User: I have a two-chain complex to work through. The target is a Kazal-like domain-containing protein from Neopterygii, and the binder is an 87-residue minibinder.
Target sequence: MANKTVLLFLLVIFTVDAKDKSGLYRKPSCDEMSAVQACPLNFAPVCGTDGNTYANECALCFHSQTTKTDILIMKEDSC
Starting binder sequence: PSLAEAIQIVRDLHDGTSDVAEIQFFHATLGLLLQIQRNPPSRREMRRHIRRYRDFADKFIRHDPQSEESRRLLRRVARLVVAVLAQ

Folding the sequences together gives this model.
Amino acid sequence: MANKTVLLFLLVIFTVDAKDKSGLYRKPSCDEMSAVQACPLNFAPVCGTDGNTYANECALCFHSQTTKTDILIMKEDSC
Amino acid sequence: PSLAEAIQIVRDLHDGTSDVAEIQFFHATLGLLLQIQRNPPSRREMRRHIRRYRDFADKFIRHDPQSEESRRLLRRVARLVVAVLAQ
């Protein structure tokens, strides 16, 4: 009884924790940038959930769109 | 080289790499060059473009490229671009 309850609780925590991490990260503002638009030449790095440093949020958006991956911002600085 | 030739060089470099940092740098460089080709700036505006591009390139190369070979490539491309725009 306690063993099954603990296992279920751990499974729920494990799965919720993974999804909660993505909910804790900032969603980039990509709606204003089209796939063909050039990014500005400002260096304001962000760290993506894919482990890459991007020169600015626009660069992250462009890479996300071209690779068709969902990338969030883990850190408002380089990785 | 001419502006059109510089654009083609940077485009070929962009298409020939899978390094995310290099792709970002070449994409940003192409964006500037294509903007200038489509809407040629005044001399004062061109000097501003060159200043901003140099600042961006210096900061980018210090922080993002993973290897010395990549940093050397990006520095060479930045020098080429500045030389072309300064003509």
Where does the binder sit, and what holds it there?

Advisor: Two binder helices do the work. On helix 2, V20 packs against the target's N52 and H63, H27 against its F62, and L32 against its L41. Q24, also on helix 2, packs on the target's Y54 and hydrogen-bonds through its side chain to the backbone of T53 and A55. On helix 3, Y53 meets the target's L41, F56 sits on L41 and A55, K59 and H63 lie against F43, and F60 covers F43 and A55. The target therefore offers a largely greasy surface (L41, F43, A55) beside a more polar strand (N52, T53, Y54). The structures and the effects of every mutation discussed here come from computation, not from experiment, so whether any candidate really binds is unknown. The parent sequence means the best design so far, and each candidate is compared with it.

User: Start with F56L. In the parent sequence, F56 packs on the target's L41 and A55. Does F56L weaken the interaction between the binder and the target?

Advisor: Yes, the prediction is that it weakens the interaction greatly. The model no longer settles on a reliable way for L56 to sit against the target, so there are no new contacts to read. Leucine is greasy too, but it lacks the flat aromatic ring, and that is probably what is missed. The parent sequence stays as it was.

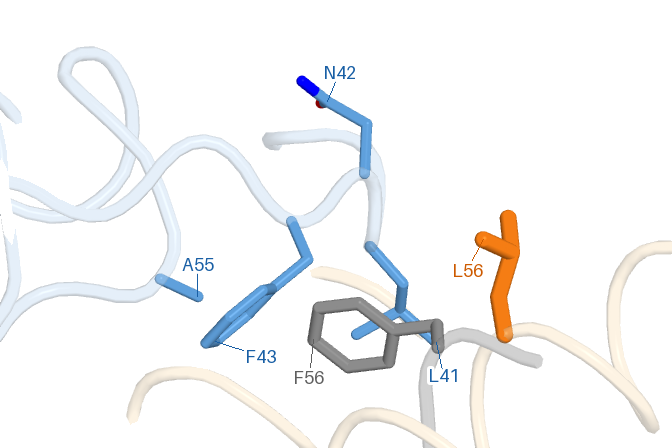
F56L, with the old side chain in gray, the new one in orange and the target's L41, N42, F43 and A55 in blue. In every panel, a dashed line is a polar contact in that particular model; the text counts only contacts that most of the models share.

User: Next is a pair, G31T + H63I. G31 on helix 2 comes only marginally close to the target's A38, while the binder's H63 packs on the target's F43. What is the expected binding outcome relative to the parent sequence?

Advisor: Likely impaired, and by a wide margin. Again the prediction finds no dependable placement for the binder, so neither T31 nor I63 has contacts that can be trusted. Both mutations add or alter bulk near the target, but the contacts don't show which one does the damage. Neither is carried forward.

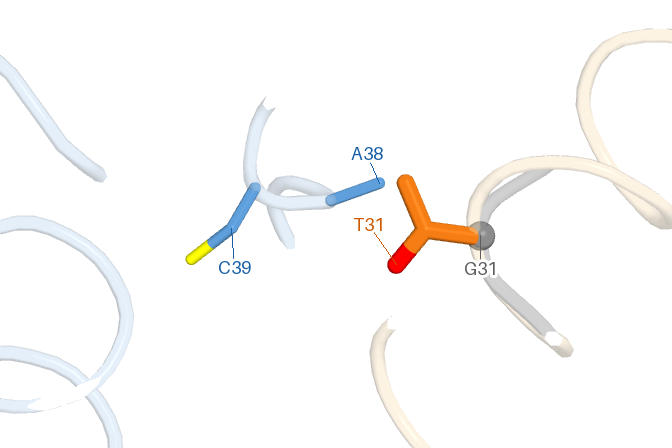
G31T laid onto the parent's pose, with the target's A38 and C39.

User: Now R52Y + K59D. R52 makes only slight contact with the target's L41, and K59 lies along F43. If the binder carried both, would its binding to the target get stronger?

Advisor: No, binding is predicted to weaken instead, and by a lot. This candidate also has no well-defined pose, so the fate of the L41 and F43 contacts is unknown. K59D swaps a positive charge for a negative one and R52Y removes another positive charge, but the pair alone can't say whether either change is to blame. The parent sequence is unchanged.

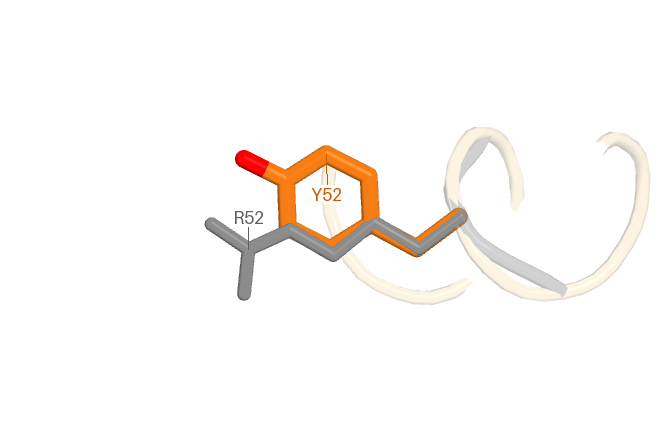
R52Y laid onto the parent's pose, with no target residue close enough to be drawn.

User: Take Y53H by itself. Y53 packs on the target's L41. Does Y53H weaken the interaction?

Advisor: No, the interaction is predicted to be essentially unaffected. H53 still packs on L41, which probably explains why so little changes. Elsewhere, Q24 picks up the target's A59, and F56 picks up N42 and F43, yet these extra contacts bring no visible gain. Y53 stays in the parent sequence.

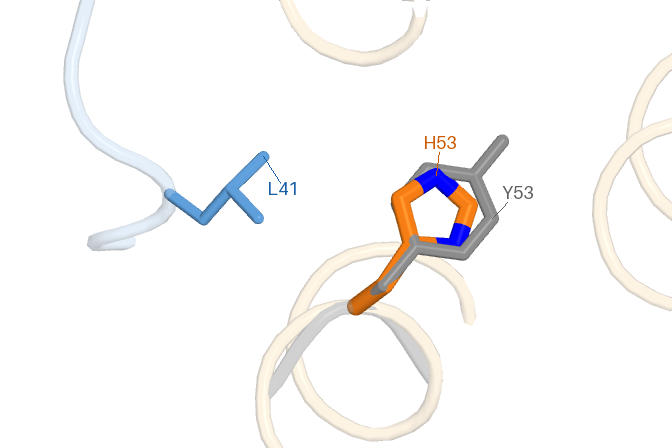
Y53H beside the target's L41.

User: Then L32F + K59Q. L32 packs on the target's L41, and K59 on its F43. What binding outcome is expected?

Advisor: Likely comparable to the parent sequence. F32 keeps the contact with L41, and Q59 keeps the one with F43. F56 also reaches the target's N42. With both original contacts preserved, a level result is reasonable, and it suggests that the positive charge at position 59 isn't essential. The pair is not carried forward.

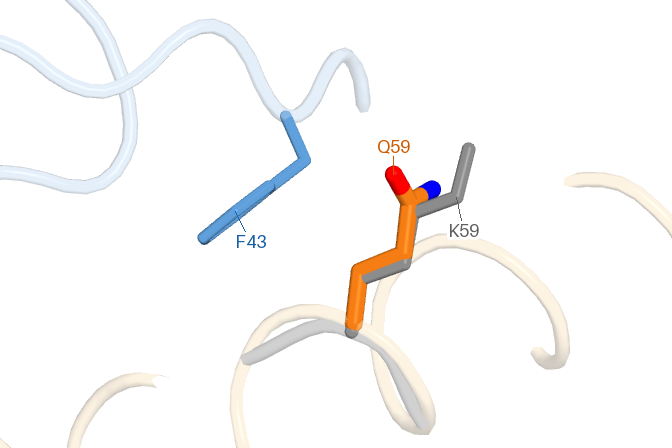
K59Q beside the target's F43.

User: What about Q24E + L32M? Q24 packs on the target's Y54 and hydrogen-bonds to the backbone of T53 and A55, and L32 packs on L41. If the binder carried this pair, would it bind more strongly?

Advisor: No, it is predicted to bind less well, a plain loss though not a collapse. E24 still packs on Y54, adds A55 and A59, and keeps its hydrogen bond to the backbone of A55, but the one to T53 is gone. M32 stays on L41. Elsewhere, V20 loses the target's N52 and F60 loses F43. Trading a neutral amide for a negative charge may cost the T53 bond, but L32M changes at the same time, so the blame can't be assigned. The parent sequence keeps Q24 and L32.

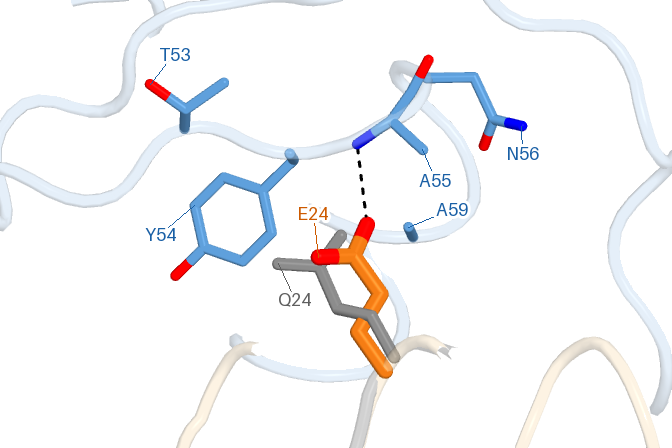
Q24E near the target's T53, Y54, A55, N56 and A59.

User: Back to position 56 with F56Y. F56 rests on the target's L41 and A55. Does F56Y weaken the interaction?

Advisor: No, the interaction is predicted to tighten, a clear improvement. Y56 holds on to L41 and A55 and also packs on the target's N42. Tyrosine keeps the aromatic ring that leucine lacks and adds a polar hydroxyl, which probably suits a spot where greasy L41 and A55 adjoin polar N42. F56Y is carried forward, so the parent sequence now has Y56.

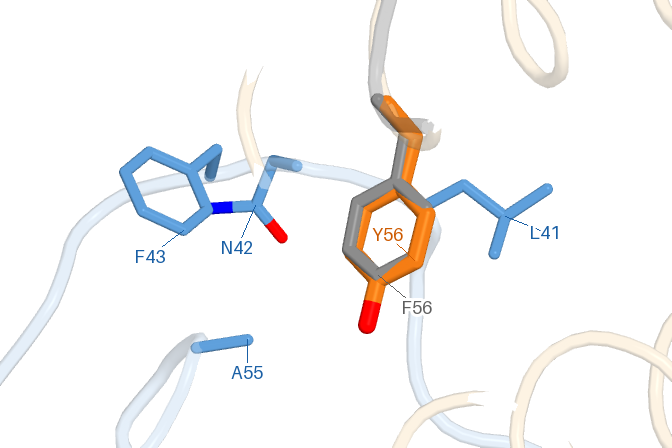
F56Y among the target's L41, N42, F43 and A55.

User: On that new parent sequence, consider L32V + F60R. L32 packs on the target's L41, and F60 on F43 and A55. What outcome is expected?

Advisor: Likely impaired, and severely. The binder takes up a different pose, in which V32 packs on F43 and R60 hydrogen-bonds through its side chain to the backbone of T53. Replacing a greasy aromatic side chain with a charged one beside F43 and A55 is a plausible cause, although L32V came with it. Neither mutation is kept.

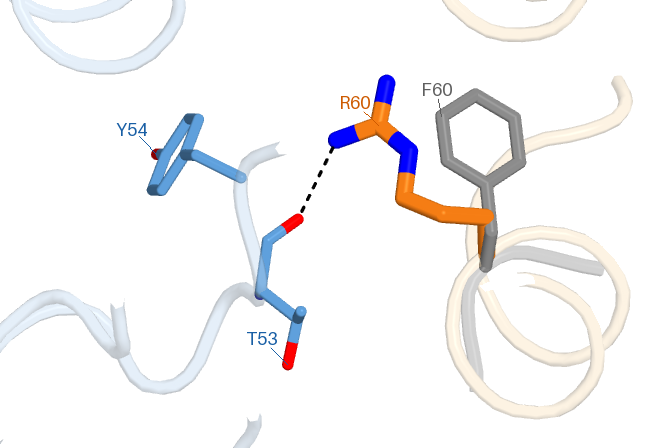
F60R near the target's T53 and Y54, with the old binder laid onto the new pose.

User: Try Y53F + F60L. Y53 sits on the target's L41, and F60 on F43 and A55. Would binding get stronger?

Advisor: No, it is predicted to weaken instead, again by a large margin. The pose shifts: F53 now packs on F43, while L60 has no lasting contact with the target. V20 also loses the target's H63, and Y56 loses N42. Leucine is greasy but has no ring, so it may fill the place of F60 poorly. Y53F was not tried separately, so its share is unknown. The parent sequence stands.

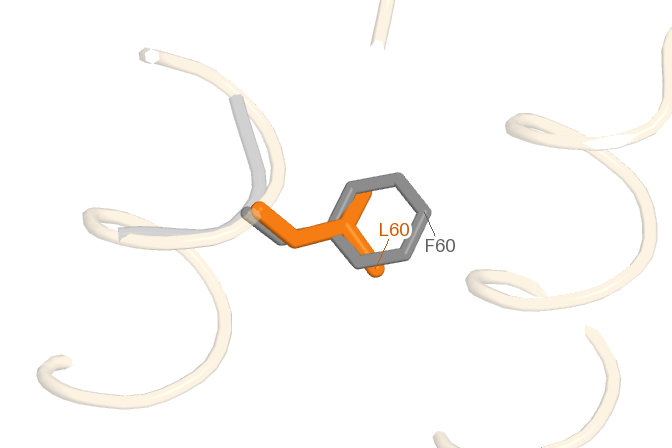
F60L with the old binder laid onto the new pose, and no target residue close enough to be drawn.

User: Now D64M + E68P. D64 lies in the loop after helix 3 and E68 in helix 4, and neither has a steady contact with the target. Does this pair weaken the interaction?

Advisor: No, the interaction is predicted to tighten, and by a large step. M64 now packs on the target's F43, T53 and Y54, and its neighbour P65 packs on T53. P68 still touches nothing on the target. A long, greasy methionine probably suits this surface better than a charged aspartate. E68P might still contribute indirectly, and the two were not separated. Both are carried forward, so the parent sequence now has Y56, M64 and P68.

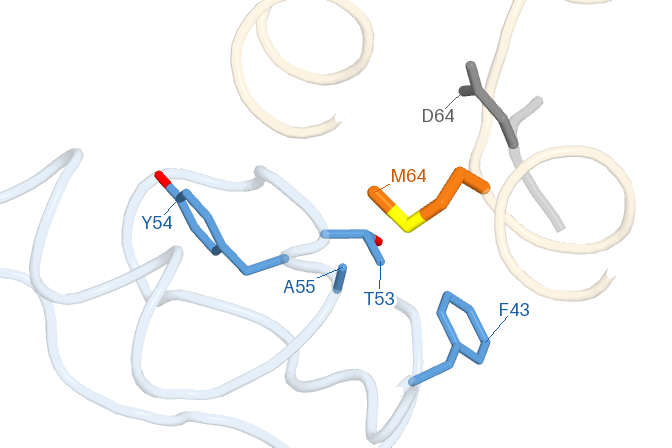
D64M beside the target's F43, T53, Y54 and A55.

User: With that as the parent sequence, take R43K. R43 is on helix 3 and has no steady contact with the target. What is the expected outcome?

Advisor: Likely comparable to the parent sequence. K43 doesn't touch the target either. The swap keeps the positive charge at a place away from the interface, so a flat result is unsurprising. R43 stays.

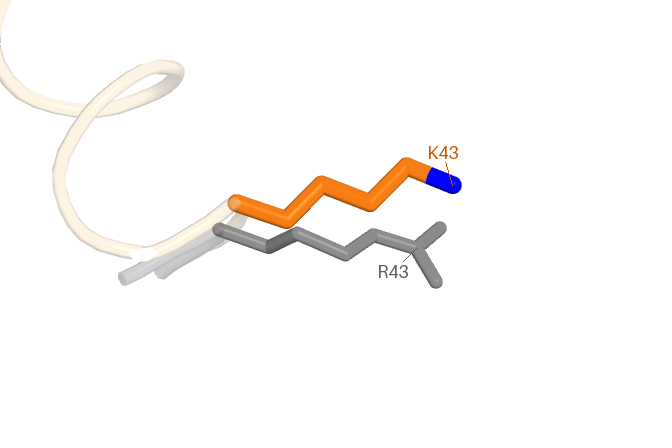
R43K, with no target residue close enough to be drawn.

User: R44L is next door. R44 also lacks a steady contact with the target. If the binder carried R44L, would its binding get stronger?

Advisor: No, binding is predicted to stay about the same. L44 makes no steady contact either. Here a positive charge is lost and a greasy side chain gained, but seemingly too far from the target to matter. The parent sequence keeps R44.

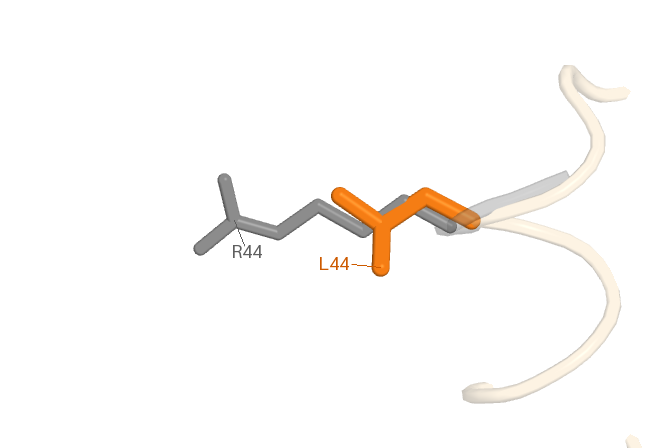
R44L, with no target residue close enough to be drawn.

User: What about A6L, on helix 1? A6 doesn't contact the target. Does A6L weaken the interaction?

Advisor: No, the interaction is predicted to be essentially unchanged. L6 remains clear of the target. M64 does gain a contact with the target's A55, but with no visible benefit. The added bulk apparently falls where the target can't feel it. A6 is retained.

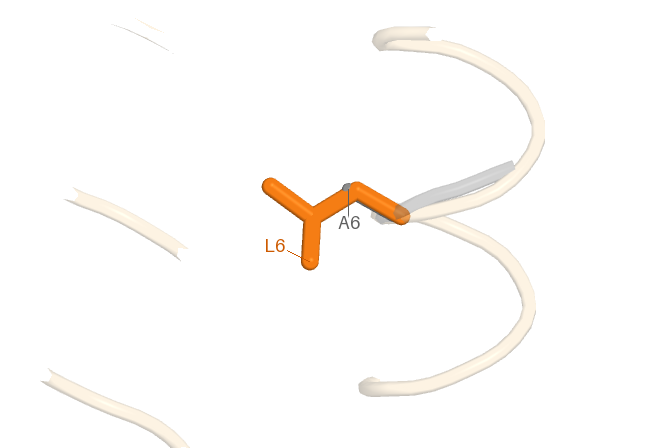
A6L, with no target residue close enough to be drawn.

User: Return to position 59, with K59D alone. K59 packs on the target's F43. What outcome is expected?

Advisor: Likely comparable to the parent sequence. D59 still packs on F43, an uncharged residue, so the sign of the charge here seems to matter little. That makes R52Y the likelier culprit in the earlier R52Y + K59D pair, though the parent sequence has changed since then and the point isn't proven. K59 stays.

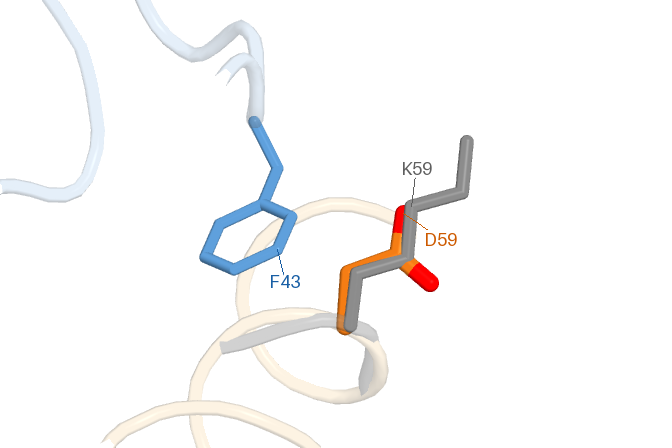
K59D beside the target's F43.

User: Consider Q66M + A86Q. Q66 is in the same loop as M64, A86 is on helix 4, and neither touches the target steadily. Would this pair strengthen binding?

Advisor: No, binding is predicted to stay about the same. M66 and Q86 make no steady contact either, although M64 again gains the target's A55. A greasy methionine seems to help only where it can reach the target. The parent sequence is unchanged.

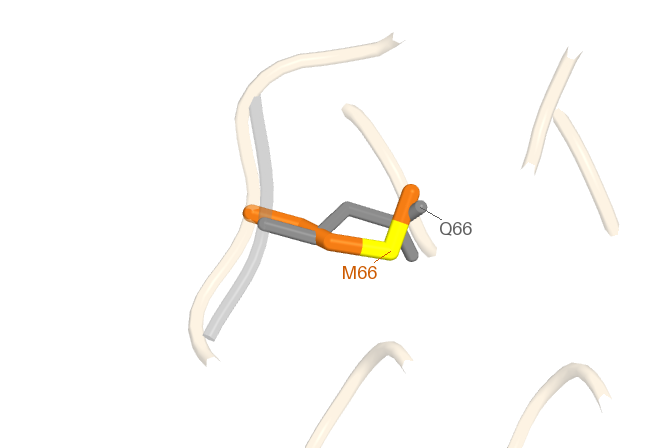
Q66M, with no target residue close enough to be drawn.

User: And L32A + R44L? L32 packs on the target's L41, while R44 contacts nothing there. Does the pair weaken the interaction?

Advisor: No, the interaction is predicted to be essentially unaffected. A32 is so small that it only grazes L41, but R52 now packs on that same target residue, which may make up for the loss. L44 stays out of contact, as it does alone. Neither mutation is adopted.

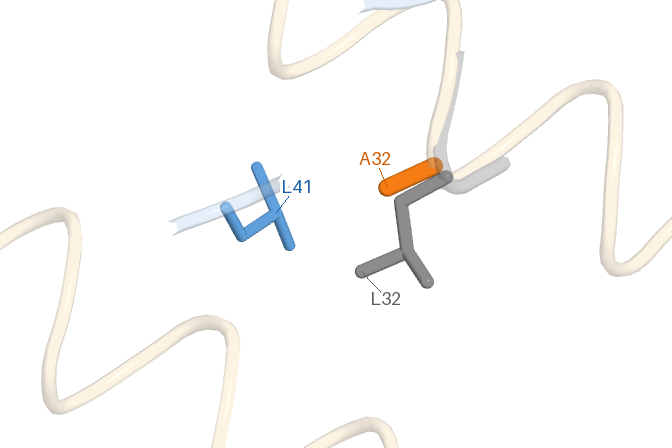
L32A beside the target's L41.

User: One more at position 56: Y56H. In the current parent sequence, Y56 packs on the target's L41, N42, F43 and A55. What is the expected outcome?

Advisor: Likely impaired, and severely. H56 keeps L41 and N42 but loses F43 and A55. Around it, L32 lets go of L41 and F60 of F43, while F25 and A28 move onto L41 and H27 onto the target's A38. Histidine has a ring, but a smaller and more polar one, which probably covers the greasy F43 and A55 less well. Y56 stays.

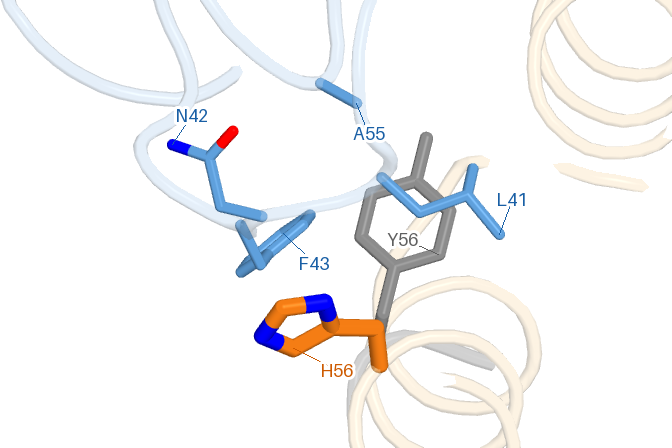
Y56H among the target's L41, N42, F43 and A55.

User: Which candidate is best overall?

Advisor: The one carrying F56Y + D64M + E68P, predicted to bind far better than the starting design. Its modelled interface keeps the original helix 2 and helix 3 contacts and adds M64 and P65 from the loop. H27 also hydrogen-bonds through its side chain to the backbone of the target's Q37.
Final binder sequence: PSLAEAIQIVRDLHDGTSDVAEIQFFHATLGLLLQIQRNPPSRREMRRHIRRYRDYADKFIRHMPQSPESRRLLRRVARLVVAVLAQ

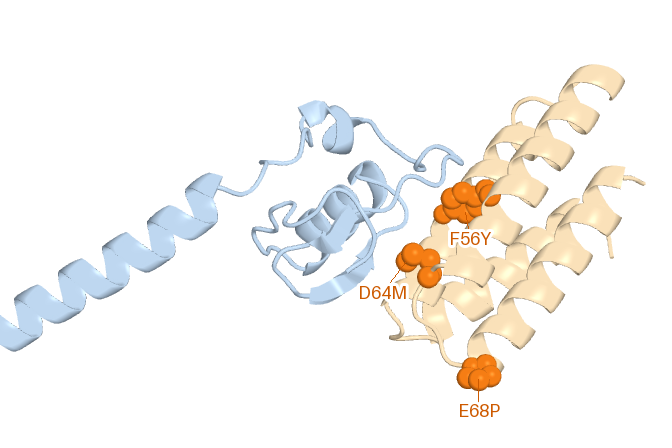
The whole final complex, with the target in pale blue, the binder in pale orange and the side chains that differ from the start as orange spheres.

User: So what does this target want from a binder?

Advisor: The predictions favor a large aromatic side chain at position 56, facing the target's L41, N42, F43 and A55. Tyrosine does better than phenylalanine there, while leucine and histidine are both to be avoided. Position 60 seems to want phenylalanine against F43 and A55: arginine and leucine both accompany large losses, though each came with a second mutation. At position 64, a long greasy side chain such as methionine looks better than aspartate for reaching F43, T53 and Y54, with the caveat that E68P arrived alongside it.

Q24 is worth keeping for its hydrogen bonds to the backbone of T53 and A55. Glutamate there came with a loss, but in a pair. Other contact positions are more forgiving. Position 59 accepts aspartate, and glutamine in a pair, while Y53 can become histidine. L32 can become phenylalanine or alanine in the pairs tried, whereas its methionine and valine versions appear only in losing pairs. Changes at G31, R52 and H63 call for caution, since they too were seen only in losing pairs. V20 and H27 hold contacts but were never varied. Changes at positions 6, 43, 44, 66 and 86, away from the target, are predicted to make little difference, so effort is better spent where a side chain can reach the target's greasy surface.